User: A phenylalanine sits between arginines and a lysine on a strand of my target, a carbohydrate kinase PfkB domain-containing protein from Sordariomyceta.

The target is MIQNEIETGVAVILVEESTGENRILLHGGANYSLSPSQFLAIPNPKPSLLILQLEIPLQTTLQILKVAHEAGIEILLNPAPAIELPAEAYTNLRHLILNETEASILSGYSVEQIKNYSLLPIAAQHFHSRGAHNVVITLGSHGVFYSQEAGRRGFVKAKKVEVVDTTAAGDTFVGAYALEAMKVDFDIDVAVRKANAAAAKAVGKRGAQEAIPWADEVGPI

The starting minibinder is MSEEDLEDFKKLVRKLMKRVGAKGEPEFKRDDNTLNAVLEKLEPGAPFYDISGEFEDDSVTVELTKLDGFSERTIRARLSYEEFRRRA

A model of the two together, with the target as the first chain:
Amino acid sequence: MIQNEIETGVAVILVEESTGENRILLHGGANYSLSPSQFLAIPNPKPSLLILQLEIPLQTTLQILKVAHEAGIEILLNPAPAIELPAEAYTNLRHLILNETEASILSGYSVEQIKNYSLLPIAAQHFHSRGAHNVVITLGSHGVFYSQEAGRRGFVKAKKVEVVDTTAAGDTFVGAYALEAMKVDFDIDVAVRKANAAAAKAVGKRGAQEAIPWADEVGPI
Amino acid sequence: MSEEDLEDFKKLVRKLMKRVGAKGEPEFKRDDNTLNAVLEKLEPGAPFYDISGEFEDDSVTVELTKLDGFSERTIRARLSYEEFRRRA
């Protein structure tokens, strides 16, 4: 099993598919003093994917988005923690990954509406209309919803685990998804399923499950 | 997991879809010992379905979850390979 994790507090990761190298460009923790003038270009070699979280000042984030877009670099945005973003942040965004709280904040739909499975495609369409191509909404213990602009939508059920530590679950999800997102044969359903499995392992260990009844015990399947 | 397992899983999934009223043409995805039937939701308000089969040495565990509004219903059963073939 391939396992990749984003270090907690990392704001910008550049990933190169051909070499498999990850470059941590910015660590978000105590570095809130970073300014846009420090990011006039993306360092060579040109990455296949830029992963961006909201752990640095908004203006620096917007500058990095601008130069990445100008360089033709695909962008994965994980807007954690959620802050209101201007329209240009979503323009030509390849991947948007957010949890139900972040989706609520950034879409204007309530958390109650986001939890309604019938309304998830509408919430995702909000982000599609702003420019995001792939939208992934994580719903905690319920699972993960995904939507592609003008394409497939689906839901992947969460795996049952004994919870040990939830600290890195979101970052683990993003990292595992990103590995799949860089593949030539990228398939969003596969990416979400692998990311979901990786996050479940990070949260806890595969626990004892209740005995699964044989089909003749529960009727037709 | 054999090619025959894949074909039988496809047949079983189509029978399950008919039983629960699910519509559309599923796309089948394989990951290791698991097969997933991906069913595109085309209409607003229609249910989502998550359908999978986990293939183990002596059995196949089939799971179907229907997601509609605030409702989540799951059918989960373990099948011997003999029963899996019979139901396919």

How does the binder meet this site?

Reply: Its strands and loops lie against the target's F155 and the nearby R152, R153, K157 and Y117. All structures and binding effects here are computed, and only experiments could confirm them. Each candidate makes replacements in the parent, the best binder so far, and is compared with it.

User: What happens with F48R, in the binder's third strand, and R87K, in its second helix?

Reply: Predicted affinity falls, and the binder has no reliable placement. F48 rests against target Y117, P121, F145 and F155, while R87 only grazes the target. Arginine may suit that largely nonpolar patch poorly, especially beside target R153.

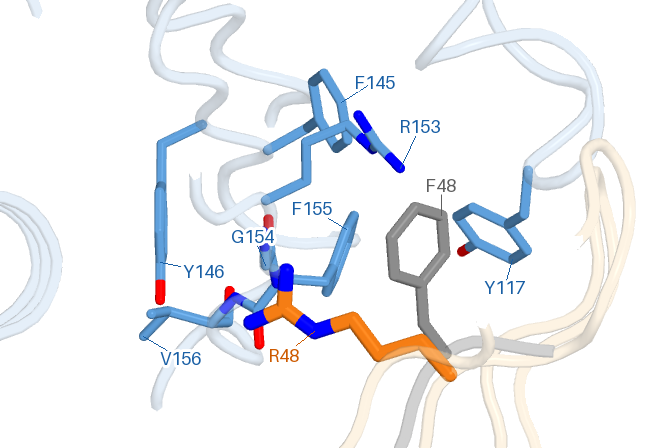
F48R laid onto the parent's pose near target F145, R153 and F155, with old side chains gray, new ones orange and target residues blue. These views use one predicted model apiece and draw its polar contacts as dashes; a bond that most other predictions lack is treated as absent in the text.

User: What about E27Y, D50F and R76Q, all in strands?

Reply: The modelled interaction gets weaker, with an uncertain pose. In the parent, E27 forms a salt bridge with target R152, and D50 pairs with target R193 and hydrogen-bonds to the K157 backbone. Removing those acids is a plausible cost, though R76's hydrogen bond to target Q209 may also matter.

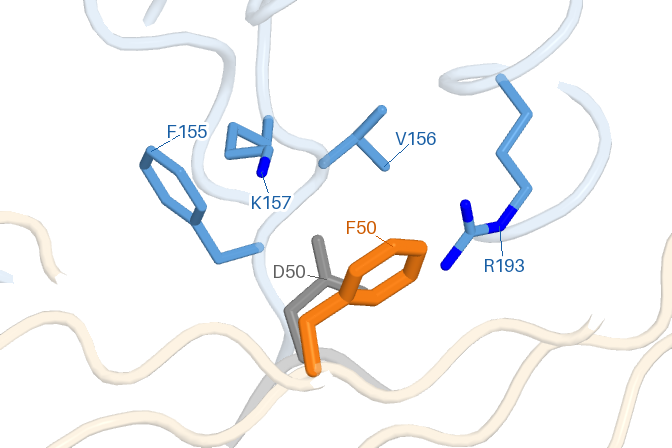
D50F with target F155, V156, K157 and R193.

User: And V38S, D68S and E72H?

Reply: This candidate's predicted affinity drops, and its position is unsettled. V38 lies against target D189, D68 hydrogen-bonds to S118, and E72 engages Y117 and K157. Histidine cannot supply the negative charge for that lysine, which could contribute.

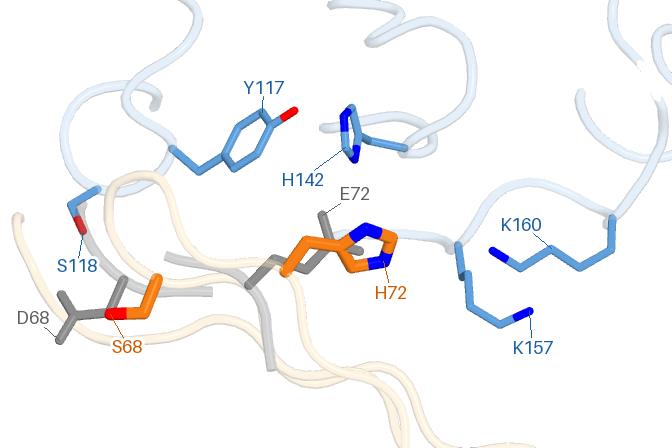
E72H and D68S with target Y117, S118, H142 and K157.

User: How does R19K, in the first helix, fare with F48L?

Reply: The pair weakens the modelled interaction and leaves the pose in doubt. R19 touches target P220, and F48 covers the patch around F145 and F155. Both replacements keep the general chemistry, and the contacts don't show which is responsible.

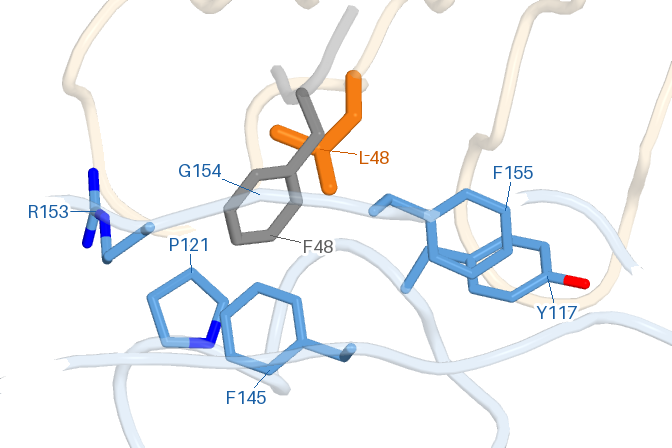
F48L with target Y117, P121, F145 and F155.

User: What do F48W and T65K do?

Reply: Predicted affinity falls, without a dependable pose. Tryptophan may crowd the patch that F48 occupies. T65, in the fourth strand, sits against target K157, so lysine there could also bring repulsion.

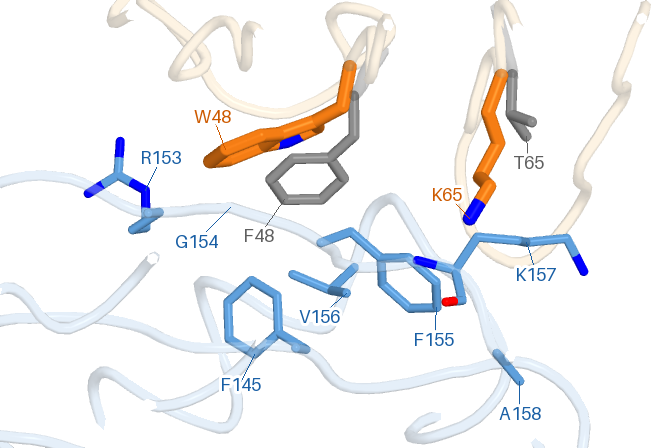
F48W and T65K laid onto the parent's pose near target F145, F155 and K157.

User: How about L12K, K29M and R87Q?

Reply: Modelled binding is weaker, and the arrangement is uncertain. Methionine removes K29's salt bridge with target D187, along with its like-charge approach to R152. L12 and R87 have little target contact, though a charge at helical L12 might disturb the binder's fold.

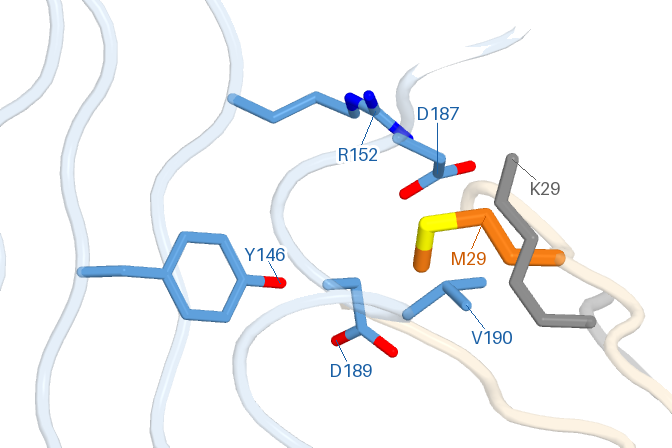
K29M with target R152, D187 and D189.

User: And V62A with E72Y, in the fourth and fifth strands?

Reply: Down goes predicted affinity, with no trustworthy pose. V62 has no lasting target contact, so any effect is probably internal. Tyrosine replaces the acid that pairs with target K157 with a bulky, neutral ring.

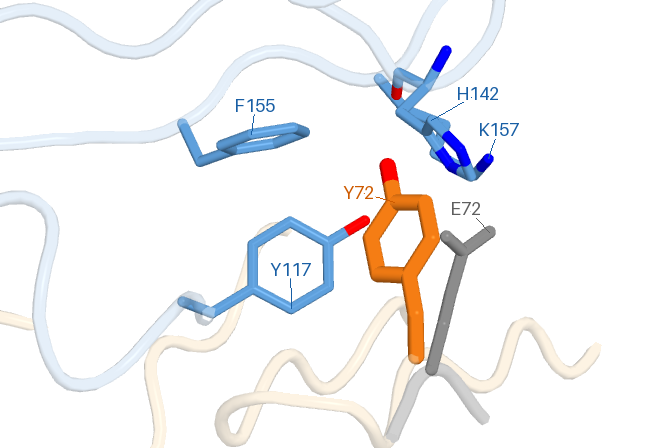
E72Y laid onto the parent's pose near target Y117, H142 and K157.

User: What comes of K41G and P44I, in the loop after the second strand?

Reply: Predicted affinity rises, and this candidate becomes the parent. P44 has no steady contact, whereas I44 nestles against target P121 and I122, a natural match for a branched hydrocarbon. G41 gives up the lysine's contacts with P121 and R153, but may free the loop and remove charge near that arginine. Elsewhere, binder R19 gains a hydrogen bond to the target's G219 backbone, and F48 leaves Y117.

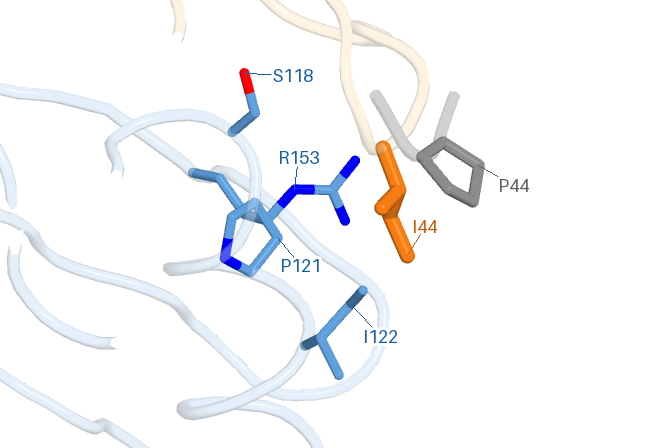
P44I with target P121, I122 and R153.

User: What about L42E, in that loop, with L67Y in the fourth strand?

Reply: The modelled interaction gets much weaker, and the pose becomes unreliable. L42 hydrogen-bonds through its backbone to target R153, while L67 lies against Y117 and F155. Glutamate might unsettle the loop, or tyrosine might fit poorly here, and this pair cannot separate the two.

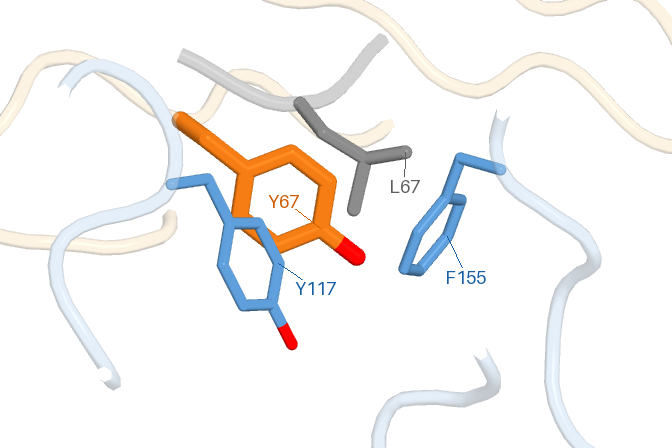
L67Y with target Y117 and F155.

User: What happens with E40P, F48L and A77L?

Reply: The modelled interaction gets stronger, so all three carry forward. P40 surrenders a salt bridge with target R152 but may stiffen the loop. L48 keeps to target F145 and F155, and L77 reaches I221. Binder D50 and T65 settle against F155, while I44 leaves P121, E72 loses its hydrogen bond to Y117, and R19 loses its bond to G219. F48L also appears in an earlier losing candidate, so its effect seems to depend on its surroundings.

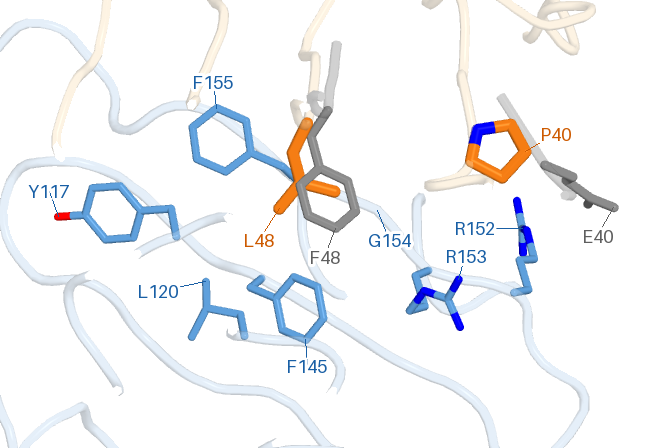
F48L and E40P with target F145, R152, R153 and F155.

User: How do G45T, Y49F and I75H fare?

Reply: Predicted affinity falls sharply. G45 makes a backbone hydrogen bond with target S118, which T45 only brushes, and binder D68 loses its bond to that serine too. Threonine may restrict a loop shape that glycine allows. F49 skims target F155 as Y49 does, and H75's new contact with I221 evidently doesn't compensate.

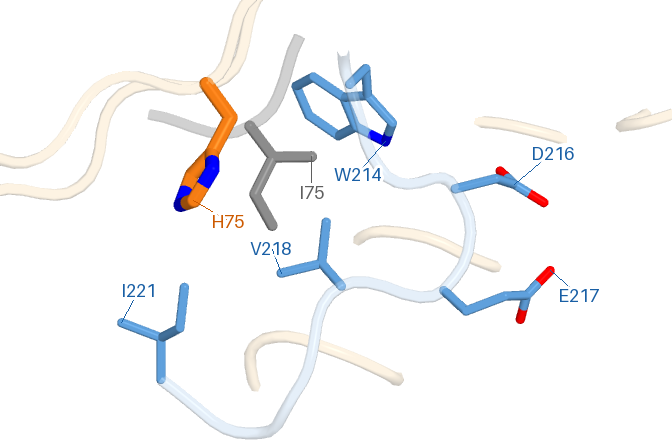
I75H with target W214, V218 and I221.

User: And R19Q, L42S and E72D?

Reply: There is a large drop in predicted affinity. E72 now hydrogen-bonds to target H142, which the shorter aspartate hardly reaches. Q19 grazes target I221 and S42 gains a backbone bond to R153, but binder G41 loses its own bond to R153, and D68 and G69 lose theirs to S118. The damage appears spread across the interface.

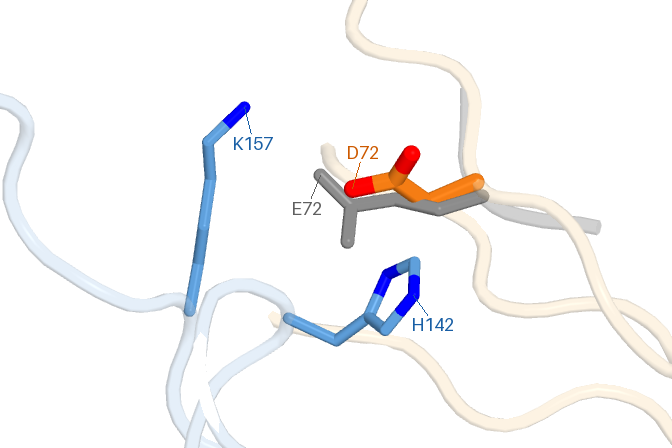
E72D with target H142 and K157.

User: What about K15H, D31S and I44M?

Reply: The modelled interaction weakens greatly. M44 touches both target P121 and I122, yet binder G41 and G45 lose their backbone bonds to R153 and S118, and T65 leaves F155. Flexible methionine may brace the loop less well than isoleucine. H15 loses a faint contact with target I221, and S31 stays marginal near K194.

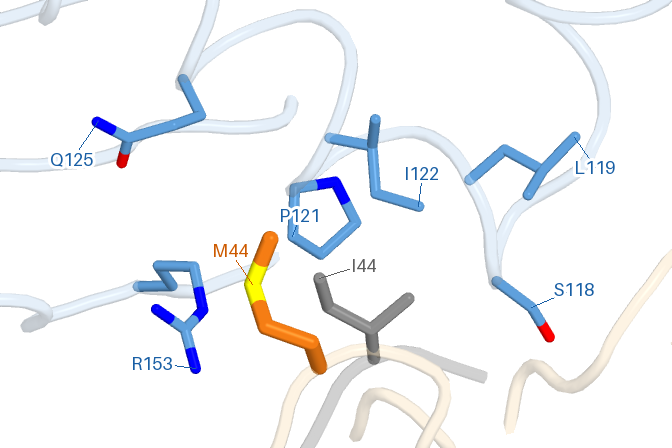
I44M with target S118, P121, I122 and R153.

User: What does E72D do alongside E43H?

Reply: Predicted affinity is far lower. D72 keeps the hydrogen bond to target H142 but loses glutamate's snug fit against it. H43, like E43, only skims target R153, while binder G41 loses its bond to that arginine. Shortening one acid or removing the other near R153 could be the cause.

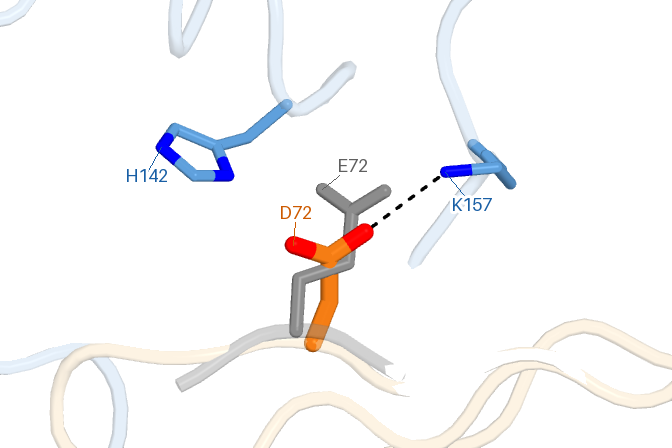
E72D with target H142 and K157.

User: And R19Y with E72M?

Reply: Predicted affinity is essentially unchanged, and the parent stays. M72 trades the hydrogen bond to target H142 for nonpolar contact with H142 and F155. Y19 rests on target V218, where R19 has no steady partner. A long, flexible side chain may matter more than charge at 72, unless Y19 is masking a loss.

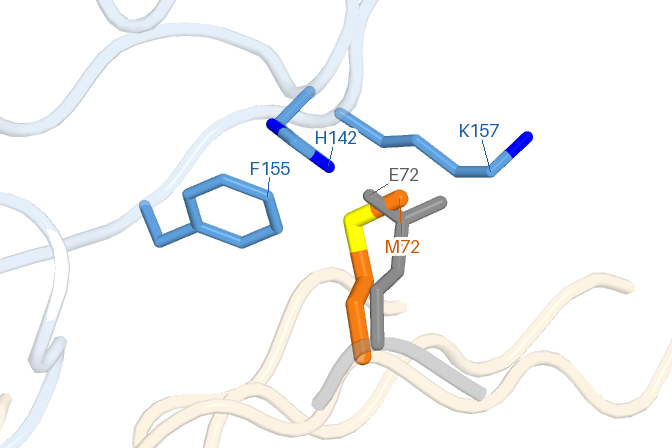
E72M with target H142, F155 and K157.

User: What about Y49Q and S71G, both in strands?

Reply: Modelled binding weakens severely, with no convincing placement. Y49 only brushes target F155, and S71 has no steady partner, so direct contacts explain little. Losing an aromatic side chain and adding a flexible glycine could destabilize the binder's sheet.

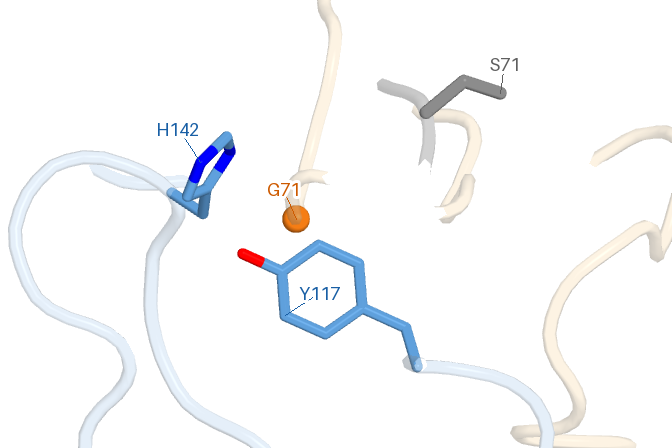
S71G laid onto the parent's pose near target Y117 and H142.

User: What happens with L67Y and R73K?

Reply: Predicted affinity rises, and both replacements are kept. Y67 meets target Y117 and F155 as leucine does, but offers a broader aromatic face. Neither arginine nor lysine at 73 steadily contacts the target. Binder P40 gains contact with R152, and I44 with P121 and R153, while G45 loses its S118 bond and D50 and T65 leave F155. The earlier loss with L67Y may therefore reflect L42E or the different parent.

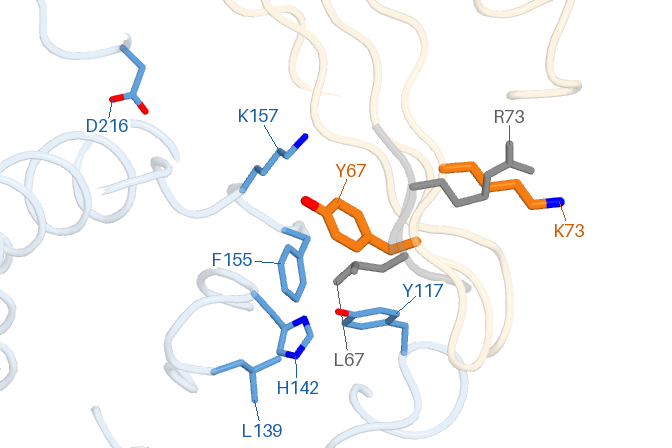
L67Y and R73K with target Y117, H142, F155 and K157.

User: Which design is best overall?

Reply: This last candidate, carrying E40P, K41G, P44I, F48L, L67Y, R73K and A77L. Its predicted affinity is far above the starting design's, and its interface is modelled with confidence.

Its sequence is MSEEDLEDFKKLVRKLMKRVGAKGEPEFKRDDNTLNAVLPGLEIGAPLYDISGEFEDDSVTVELTKYDGFSEKTIRLRLSYEEFRRRA

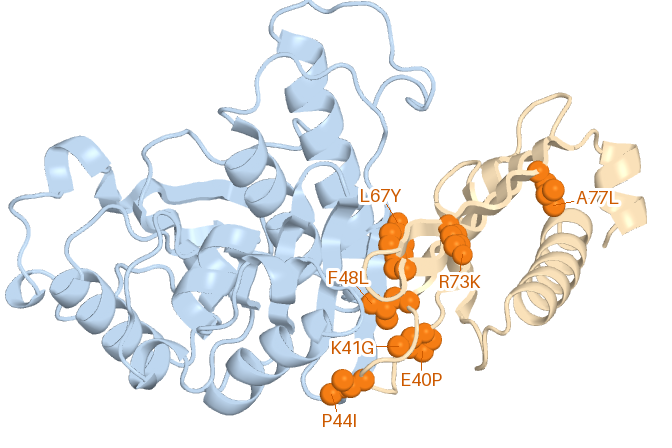
The whole final complex, with the target pale blue, the binder pale orange and side chains that differ from the start as orange spheres.

User: What does this target want from a binder?

Reply: The predictions favor nonpolar cover for the target's F145, F155 and Y117, supplied by leucine at binder position 48 and tyrosine at 67. They also favor a loop with P40, G41, L42 and I44, which lays isoleucine against target P121 and I122 and offers backbone hydrogen bonds to R153.

Around that center, binder acids E27 and D50 pair with target R152 and R193, and K29 pairs with D187. Binder D68 and G69 hold target S118, while T65 and T74 hydrogen-bond to K157. Position 72 appears to suit a long, flexible side chain beside H142, with glutamate retained and methionine possibly tolerated.

The predictions argue against arginine or tryptophan at 48, short or ring-bearing residues at 72, polar replacements at 42, and changes that loosen the loop's backbone bonds to R153 or weaken the sheet. Every candidate combines replacements, so these preferences for individual positions remain inferences.